Nanobody design against a DUF1488 domain-containing protein

Target, a DUF1488 domain-containing protein or one domain of it: MNDEVRWRDDIASVIFPVRGHGAICAVHRGAFRTLIGAEPSPEDCLGHFRRFEAAFREAASAKIARKGISVGTSLHLTSRDVTRKLLEDHQIANGEES

Starting nanobody (VHH): QVQLQESGGGLVQAGGSLRLSCAASEHRRKLLNVGWFRQAPGKEREFVAAIQLLMNFPYYADSVKGRFTISRDNAKRTQYLQMSSLKPEDTAVYYCAARDIEDLDDGGPRDHYWGQGTQVTVSS

Modelled complex:
């Protein structure tokens, strides 16, 4: 089983396999730039992903369900996909508008 | 509109410390991230530090790692930049920056809200 999260320079993205989906998810450097507020290096992108891995993986699962993405079809996460999931988690925790 | 107000700049000797502050307006819009940039005379503005507010995680330029610390008081809508072990190369105008949570265009132009800047001068 290959759980490897890694940087792919040819597509400027962090990639990770999506369990139970038979495909990979890619998060482009631009998404990290938006989330962080600055231009990140590949190492910064990997570090940010690894620190918040659950949020990224949950965002991928949520996108698959929301978009009806077929098993075996790879996908991309954008800053909007990740932020949507983070906002949902904040609303549950705080019960507040966001 | 987000309005940013900076303070804490000044003159300090090499090896010294300063703490910059930046308060954001009480506008209803939520921020995605906040940060600091700097610009020395004749140079392009460069990134210093940022913190993503939903993940509460700081990120630093390599040139300041280990010396600068960004932090955020969400209740006061204020971010801080604690600068330590200052070097003459840190001399610059420091700008507070913020990005609206609705600005989620990964390939779009830079749309940060900016403060007016505060001068930090580090003498040798």

The site was mostly helical. The starting binder laid CDR2 against target L35, I36, H48, R51, F52, L86, L87 and H90, while CDR3 reached target G30 to T34, G37, S79, R80, T83 and L87. CDR1 touched target T34 to I36 and the C-terminal end.

Every structure and binding outcome here was predicted by a model, and none was measured. Numbering is sequential along each chain, not an antibody scheme. Each step mutated the binder and was compared with the incumbent, the best design up to that point.

Step 1. Q52→W/M55→W/D106→T ranked far worse, and the starting design stayed. In CDR2, Q52 had rested on target L35, and M55 on target H48, F52 and L86. D106 in CDR3 had hydrogen-bonded to target R33, T34 and S79. The model could not place the mutant reliably, so crowding by the tryptophans and loss of the aspartate were both possible causes.

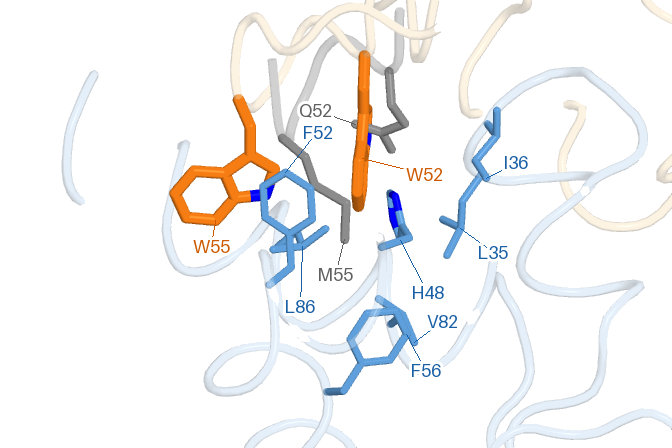
M55→W and Q52→W near target L35, I36, H48, F52 and L86, with old side chains gray, new ones orange and target residues blue. In every panel, a dashed line is a polar contact in that particular model; some don't hold up in repeat predictions, and the text doesn't count them.

Step 2. D111→Y outperformed the starting design in silico and became the incumbent. The CDR3 aspartate had made no lasting contact, whereas the tyrosine lay against target G37 and hydrogen-bonded to its backbone. Glycine leaves the backbone exposed, which probably suited a flat ring. Binder F57 also gained contact with target I36 and H48, although CDR1 loosened around target T34 and L35.

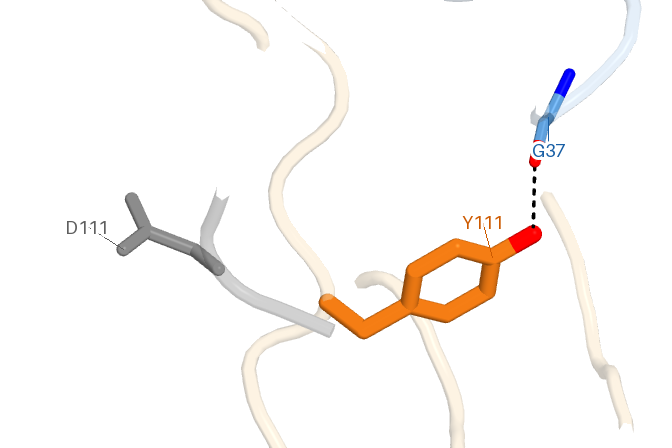
D111→Y beside target G37.

Step 3. M55→Q ranked about level and was not kept. Glutamine preserved methionine's contacts with target F52 and L86 and added a hydrogen bond to target H48. The position evidently tolerated a polar tip on a side chain of similar length, but the new bond brought no predicted gain.

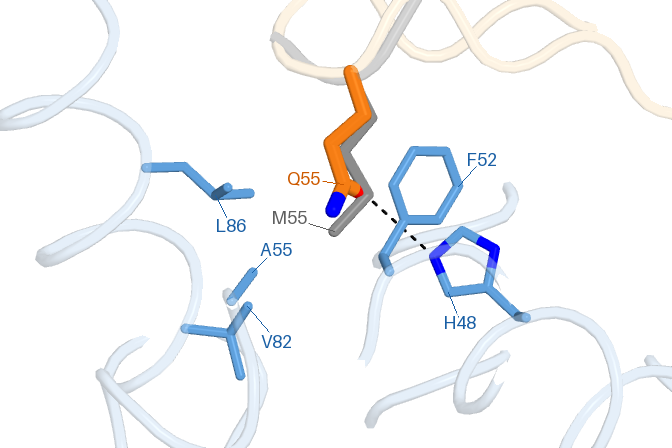
M55→Q among target H48, F52, A55, V82 and L86.

Step 4. M55→Q/I101→V/D103→Q/R110→L came out ahead in the prediction, and all four mutations were carried forward. In CDR3, R110 had not engaged the target, but L110 settled against target R33, G37 and A38. Q55 still touched target F52 and L86, V101 only grazed target T83 and lost L87, and position 103 stayed off the interface. Leucine plausibly helped by burying surface and removing a positive charge near target R33, though it was not tested alone.

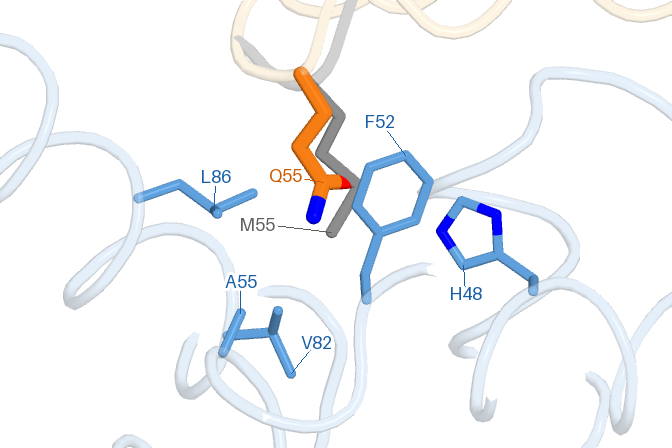
M55→Q with target H48, F52, A55, V82 and L86 around it.

Step 5. D106→S underperformed in silico and was dropped. The aspartate had sat against target G30 and A31, bonding to target T34 and S79 through its side chain and to target R33 through its backbone. Serine held none of these contacts, and binder G108 lost its bond to target R33 too. Shorter and uncharged, serine probably could not replace a carboxylate that accepted hydrogen bonds from both helices.

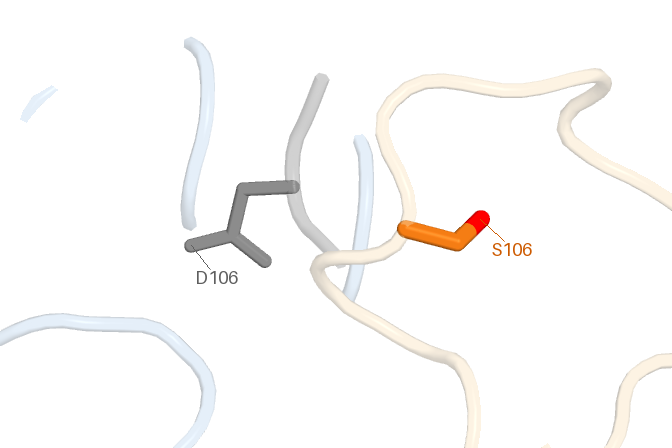
D106→S, with the old binder laid onto the new pose and no target residue close enough to draw.

Step 6. With Q52→N/R99→L/L104→Q, the design was more likely to bind, by the model, and it took over as incumbent. L104 in CDR3 had simply leaned on target R80 and T83. Q104 kept those contacts, reached target T34 and S79, and hydrogen-bonded to target S79, T83 and, through its backbone, R80. N52 traded packing against target L35 for a bond to its backbone, while L99 only brushed target T34, which R99 had touched more fully. An amide among target hydroxyls was an appealing explanation, but the credit belonged to the set.

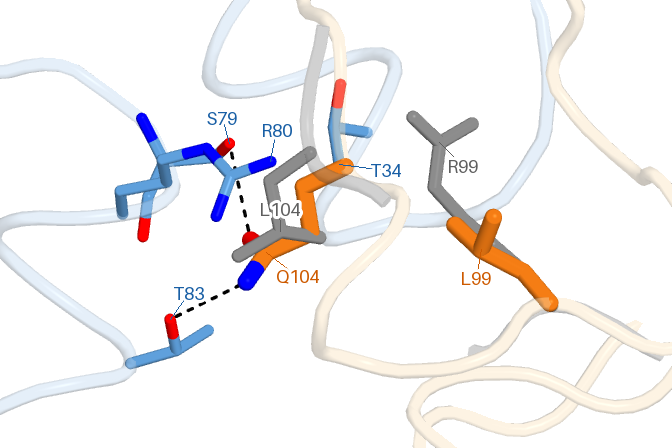
L104→Q and R99→L near target T34, S79, R80 and T83.

Step 7. N52→L made no real difference to the ranking, so asparagine stayed. Leucine gave up the bond to the backbone of target L35 and nestled against target I36, while binder Y59 gained a bond to target H48. Polar and nonpolar contacts seemed roughly interchangeable here.

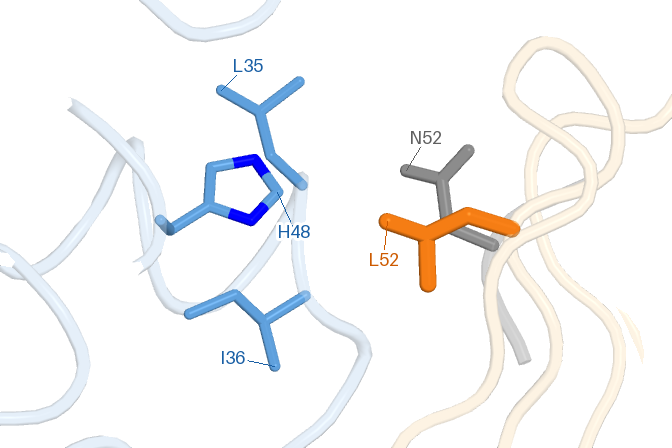
N52→L beside target L35, I36 and H48.

Step 8. L54→T/F57→I/V101→D fell far behind in the prediction and was discarded. L54 had covered target T83, L86 and L87, V101 had touched target T83 and L87, and F57 had spanned target I36, H48, R51 and F52. No dependable arrangement emerged for the mutant. Putting a hydroxyl and a charge against the leucine-rich face may have been costly, but the ring at 57 was lost at the same time.

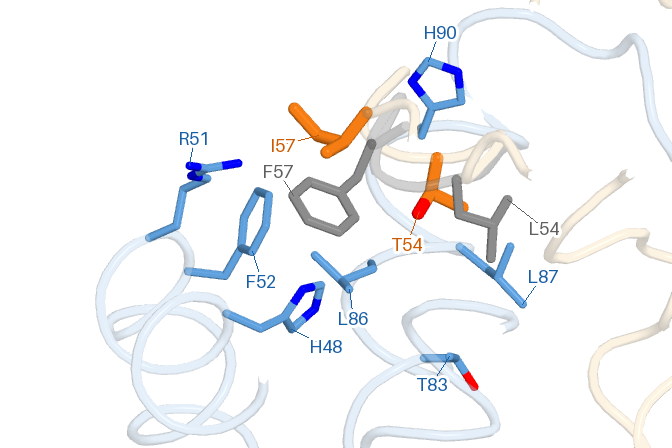
L54→T and F57→I with target H48, R51, F52, T83, L86, L87 and H90.

Step 9. D105→L ranked much like the incumbent, which stayed. The CDR3 aspartate had only skimmed target R33 and T34, and leucine only skimmed T34. This peripheral position apparently had little need of its charge and offered little surface to bury.

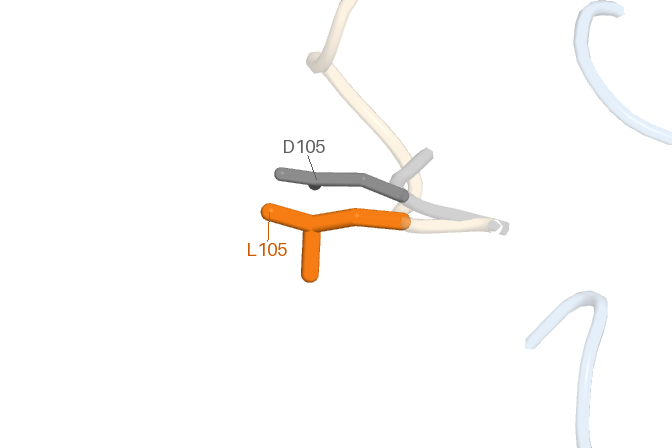
D105→L, with no target residue near enough to be shown.

Step 10. N33→W left the design far less likely to bind, by the model, and was rejected. Like the CDR1 asparagine, tryptophan bonded to the backbone of target T34, and it added contact with target G37. However, binder A50 and Y111 both lost target G37, and binder F57 lost target H48. The bulky ring probably crowded out neighbors that already fitted this stretch.

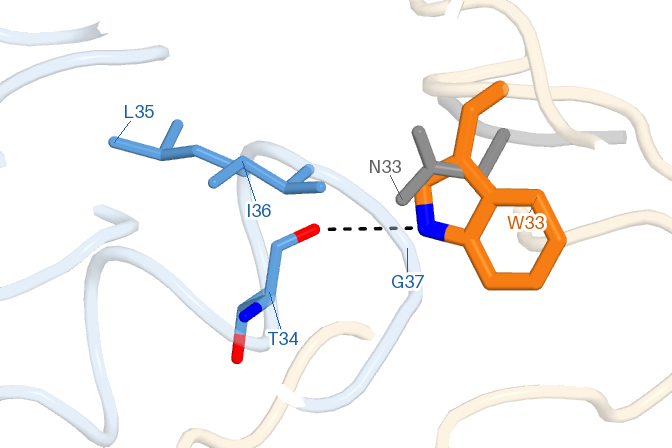
N33→W along target T34, L35, I36 and G37.

Step 11. L54→V/D105→N/Y111→R underperformed by a wide margin in silico and was not adopted. V54 kept target L86 and L87 but no longer reached T83, and N105 was as marginal as the aspartate. R111 lost both the packing and the hydrogen bond that tyrosine had made at target G37. Positions 54 and 111 were the likelier causes, though their effects could not be separated.

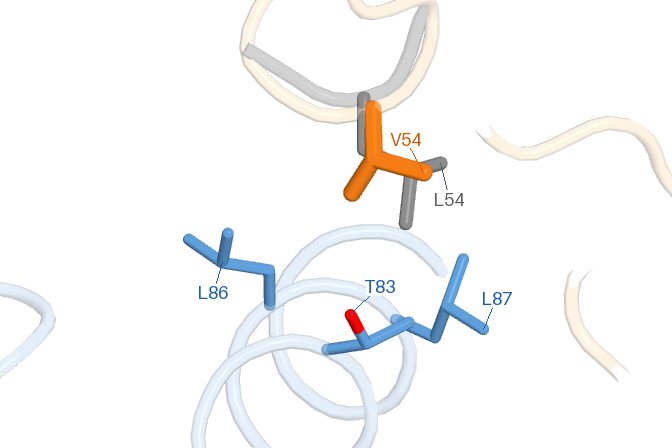
L54→V facing target T83, L86 and L87.

Step 12. F57→T/Y59→F/E102→Y/G107→W came out about even, leaving the incumbent in place. Of the phenylalanine's partners, T57 retained only target F52. F59 in CDR2 still lay against target I36, A38 and D44, but lacked the hydroxyl that had bonded to D44. In CDR3, Y102 exchanged a backbone bond to target R80 for contact with target L87, and W107, like glycine, hardly met target R33. Either the lost contacts mattered little or the gains offset them.

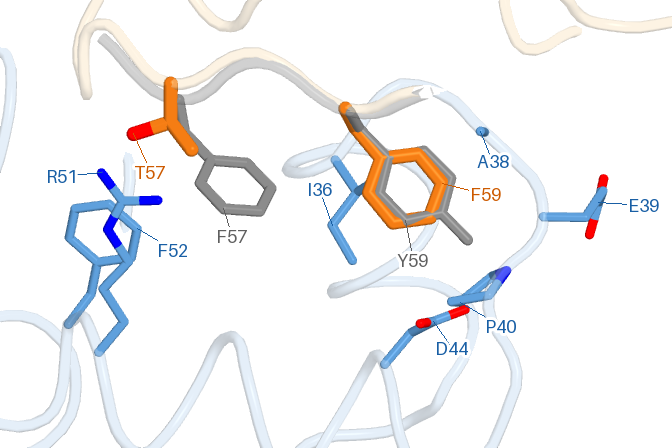
Y59→F and F57→T near target I36, A38, D44, R51 and F52.

Step 13. Y59→H/V101→I/G108→S tied with the incumbent in the prediction and was set aside. H59 kept target I36 but lost A38 and D44, and I101 kept target L87 but lost T83. S108 preserved the backbone bond to target R33, which needed no particular side chain. As in step 12, the bond to target D44 looked dispensable.

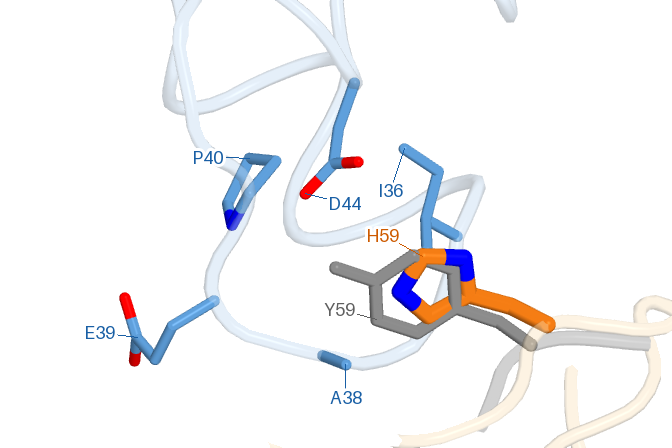
Y59→H with target I36, A38, E39, P40 and D44.

Step 14. V101→I on its own ranked neither better nor worse, and valine was retained. Valine had touched target T83 and L87, while isoleucine this time touched only T83. Either branched hydrophobic residue seemed adequate, which suggested that I101→V had not driven the gain in step 4.

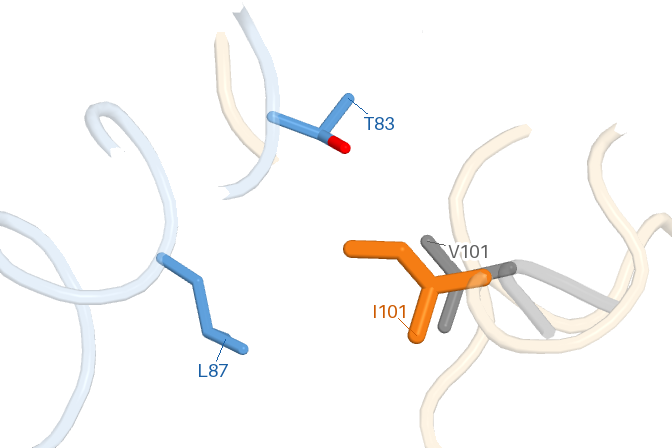
V101→I next to target T83 and L87.

Step 15. F57→R came out behind in the prediction, so phenylalanine stayed. Arginine still touched target R51 and F52, but lost target I36 and H48 and brought its positive charge near that of R51. Because threonine had shed even more packing in step 12 without a net penalty, albeit alongside other mutations, repulsion was the more plausible cause.

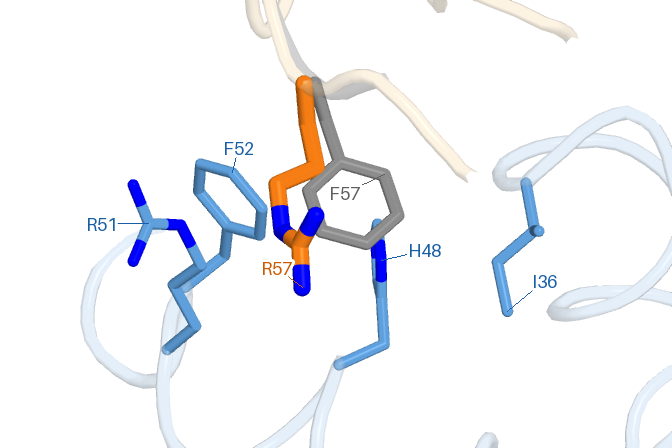
F57→R among target I36, H48, R51 and F52.

Step 16. Y111→F performed on a par with the incumbent in silico and did not replace it. Phenylalanine remained against target G37 without the hydrogen bond to its backbone. This suggested that the gain in step 2 owed more to the ring, or to removing the aspartate, than to the hydroxyl.

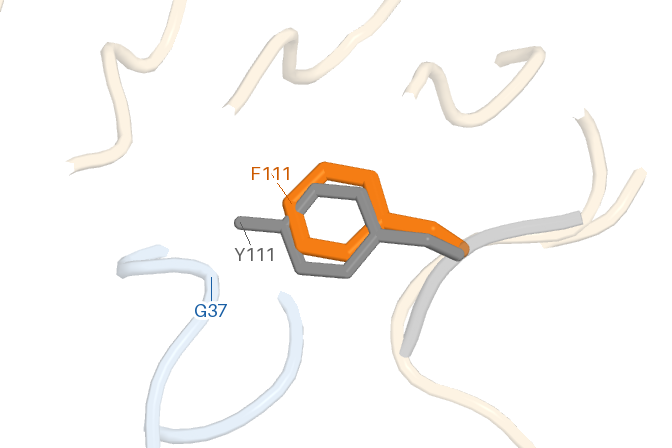
Y111→F against target G37.

Step 17. L32→P/Q55→S/F57→Y/D106→S ranked far worse and was discarded. The binder moved on the target, and P32 in CDR1 lost leucine's contact with target T83. S55 kept target F52 but lost L86 and the bond to H48. Y57 bonded to target R51 but left I36 and H48, and S106 retained only the backbone bond to target R33. D106→S had already hurt alone and probably contributed, while the share of the others was unknown.

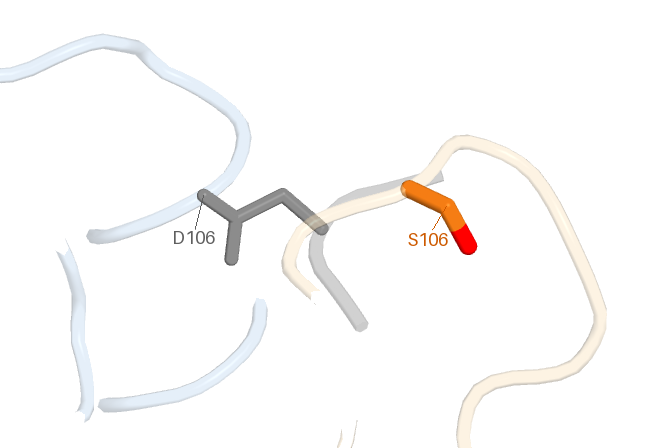
D106→S, shown with the old binder overlaid on the new pose and no target residue within drawing range.

Step 18. For L54→R/G107→R/L110→Q/Y111→L, binding was much less likely, by the model, and the incumbent stood. The binder sat differently, and none of the new residues held a consistent contact. Gone were L54 on target T83, L86 and L87, L110 on target R33, G37 and A38, and Y111 on target G37. Stripping these contacts while adding arginines near an arginine-bearing site could explain the drop, but no one mutation could be blamed.

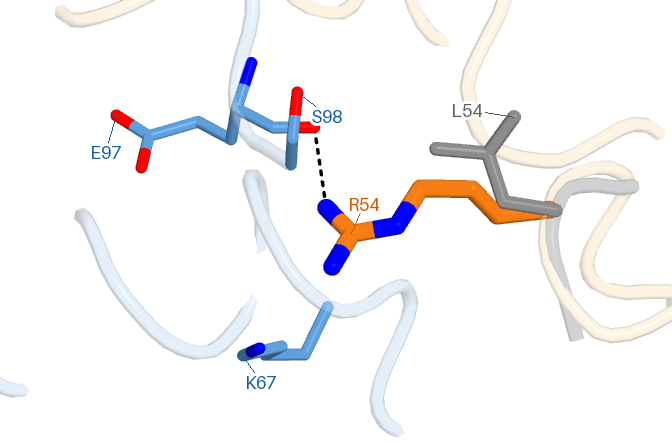
L54→R, with the old binder laid onto the new pose and target K67, E97 and S98 drawn.

The best design was that of step 6, carrying Q52→N/M55→Q/R99→L/I101→V/D103→Q/L104→Q/R110→L/D111→Y. It ranked far better than the start, with a confidently predicted interface.

Final sequence: QVQLQESGGGLVQAGGSLRLSCAASEHRRKLLNVGWFRQAPGKEREFVAAINLLQNFPYYADSVKGRFTISRDNAKRTQYLQMSSLKPEDTAVYYCAALDVEQQDDGGPLYHYWGQGTQVTVSS

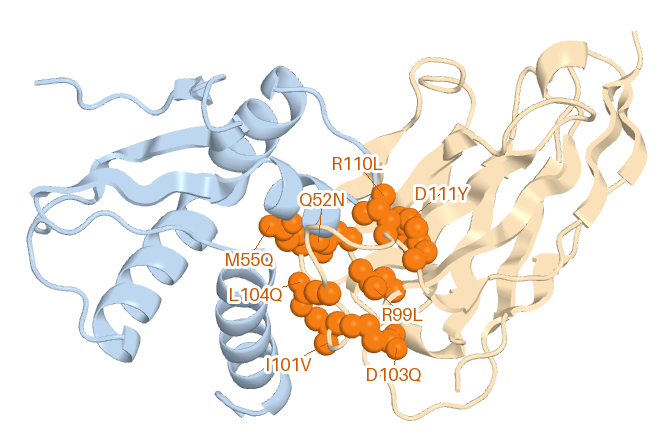
The final complex, with the target pale blue, the binder pale orange and side chains that differ from the start as orange spheres.

The predictions favored a polar CDR3 center flanked by hydrophobic contacts. Single mutations supported an aspartate at binder 106, bonding to target T34 and S79, an aromatic ring at binder 111 over target G37, and a compact asparagine at binder 33 beside the target backbone. With support only from combined mutations, they also favored binder Q104 against target S79 and T83, binder L110 against target R33 to A38, and binder L54 over target T83, L86 and L87.

Other binder positions allowed more choice: asparagine or leucine at 52, methionine or glutamine at 55, valine or isoleucine at 101, and aspartate or leucine at 105. Extra hydrogen bonds from 55, 59 or 111 brought no evident predicted benefit. The model disfavored tryptophan at 33, serine at 106 and a positive charge at 57, where phenylalanine fitted beside target R51 and F52. Every combination that replaced binder L54 also ranked far worse, so the predictions favored keeping that leucine.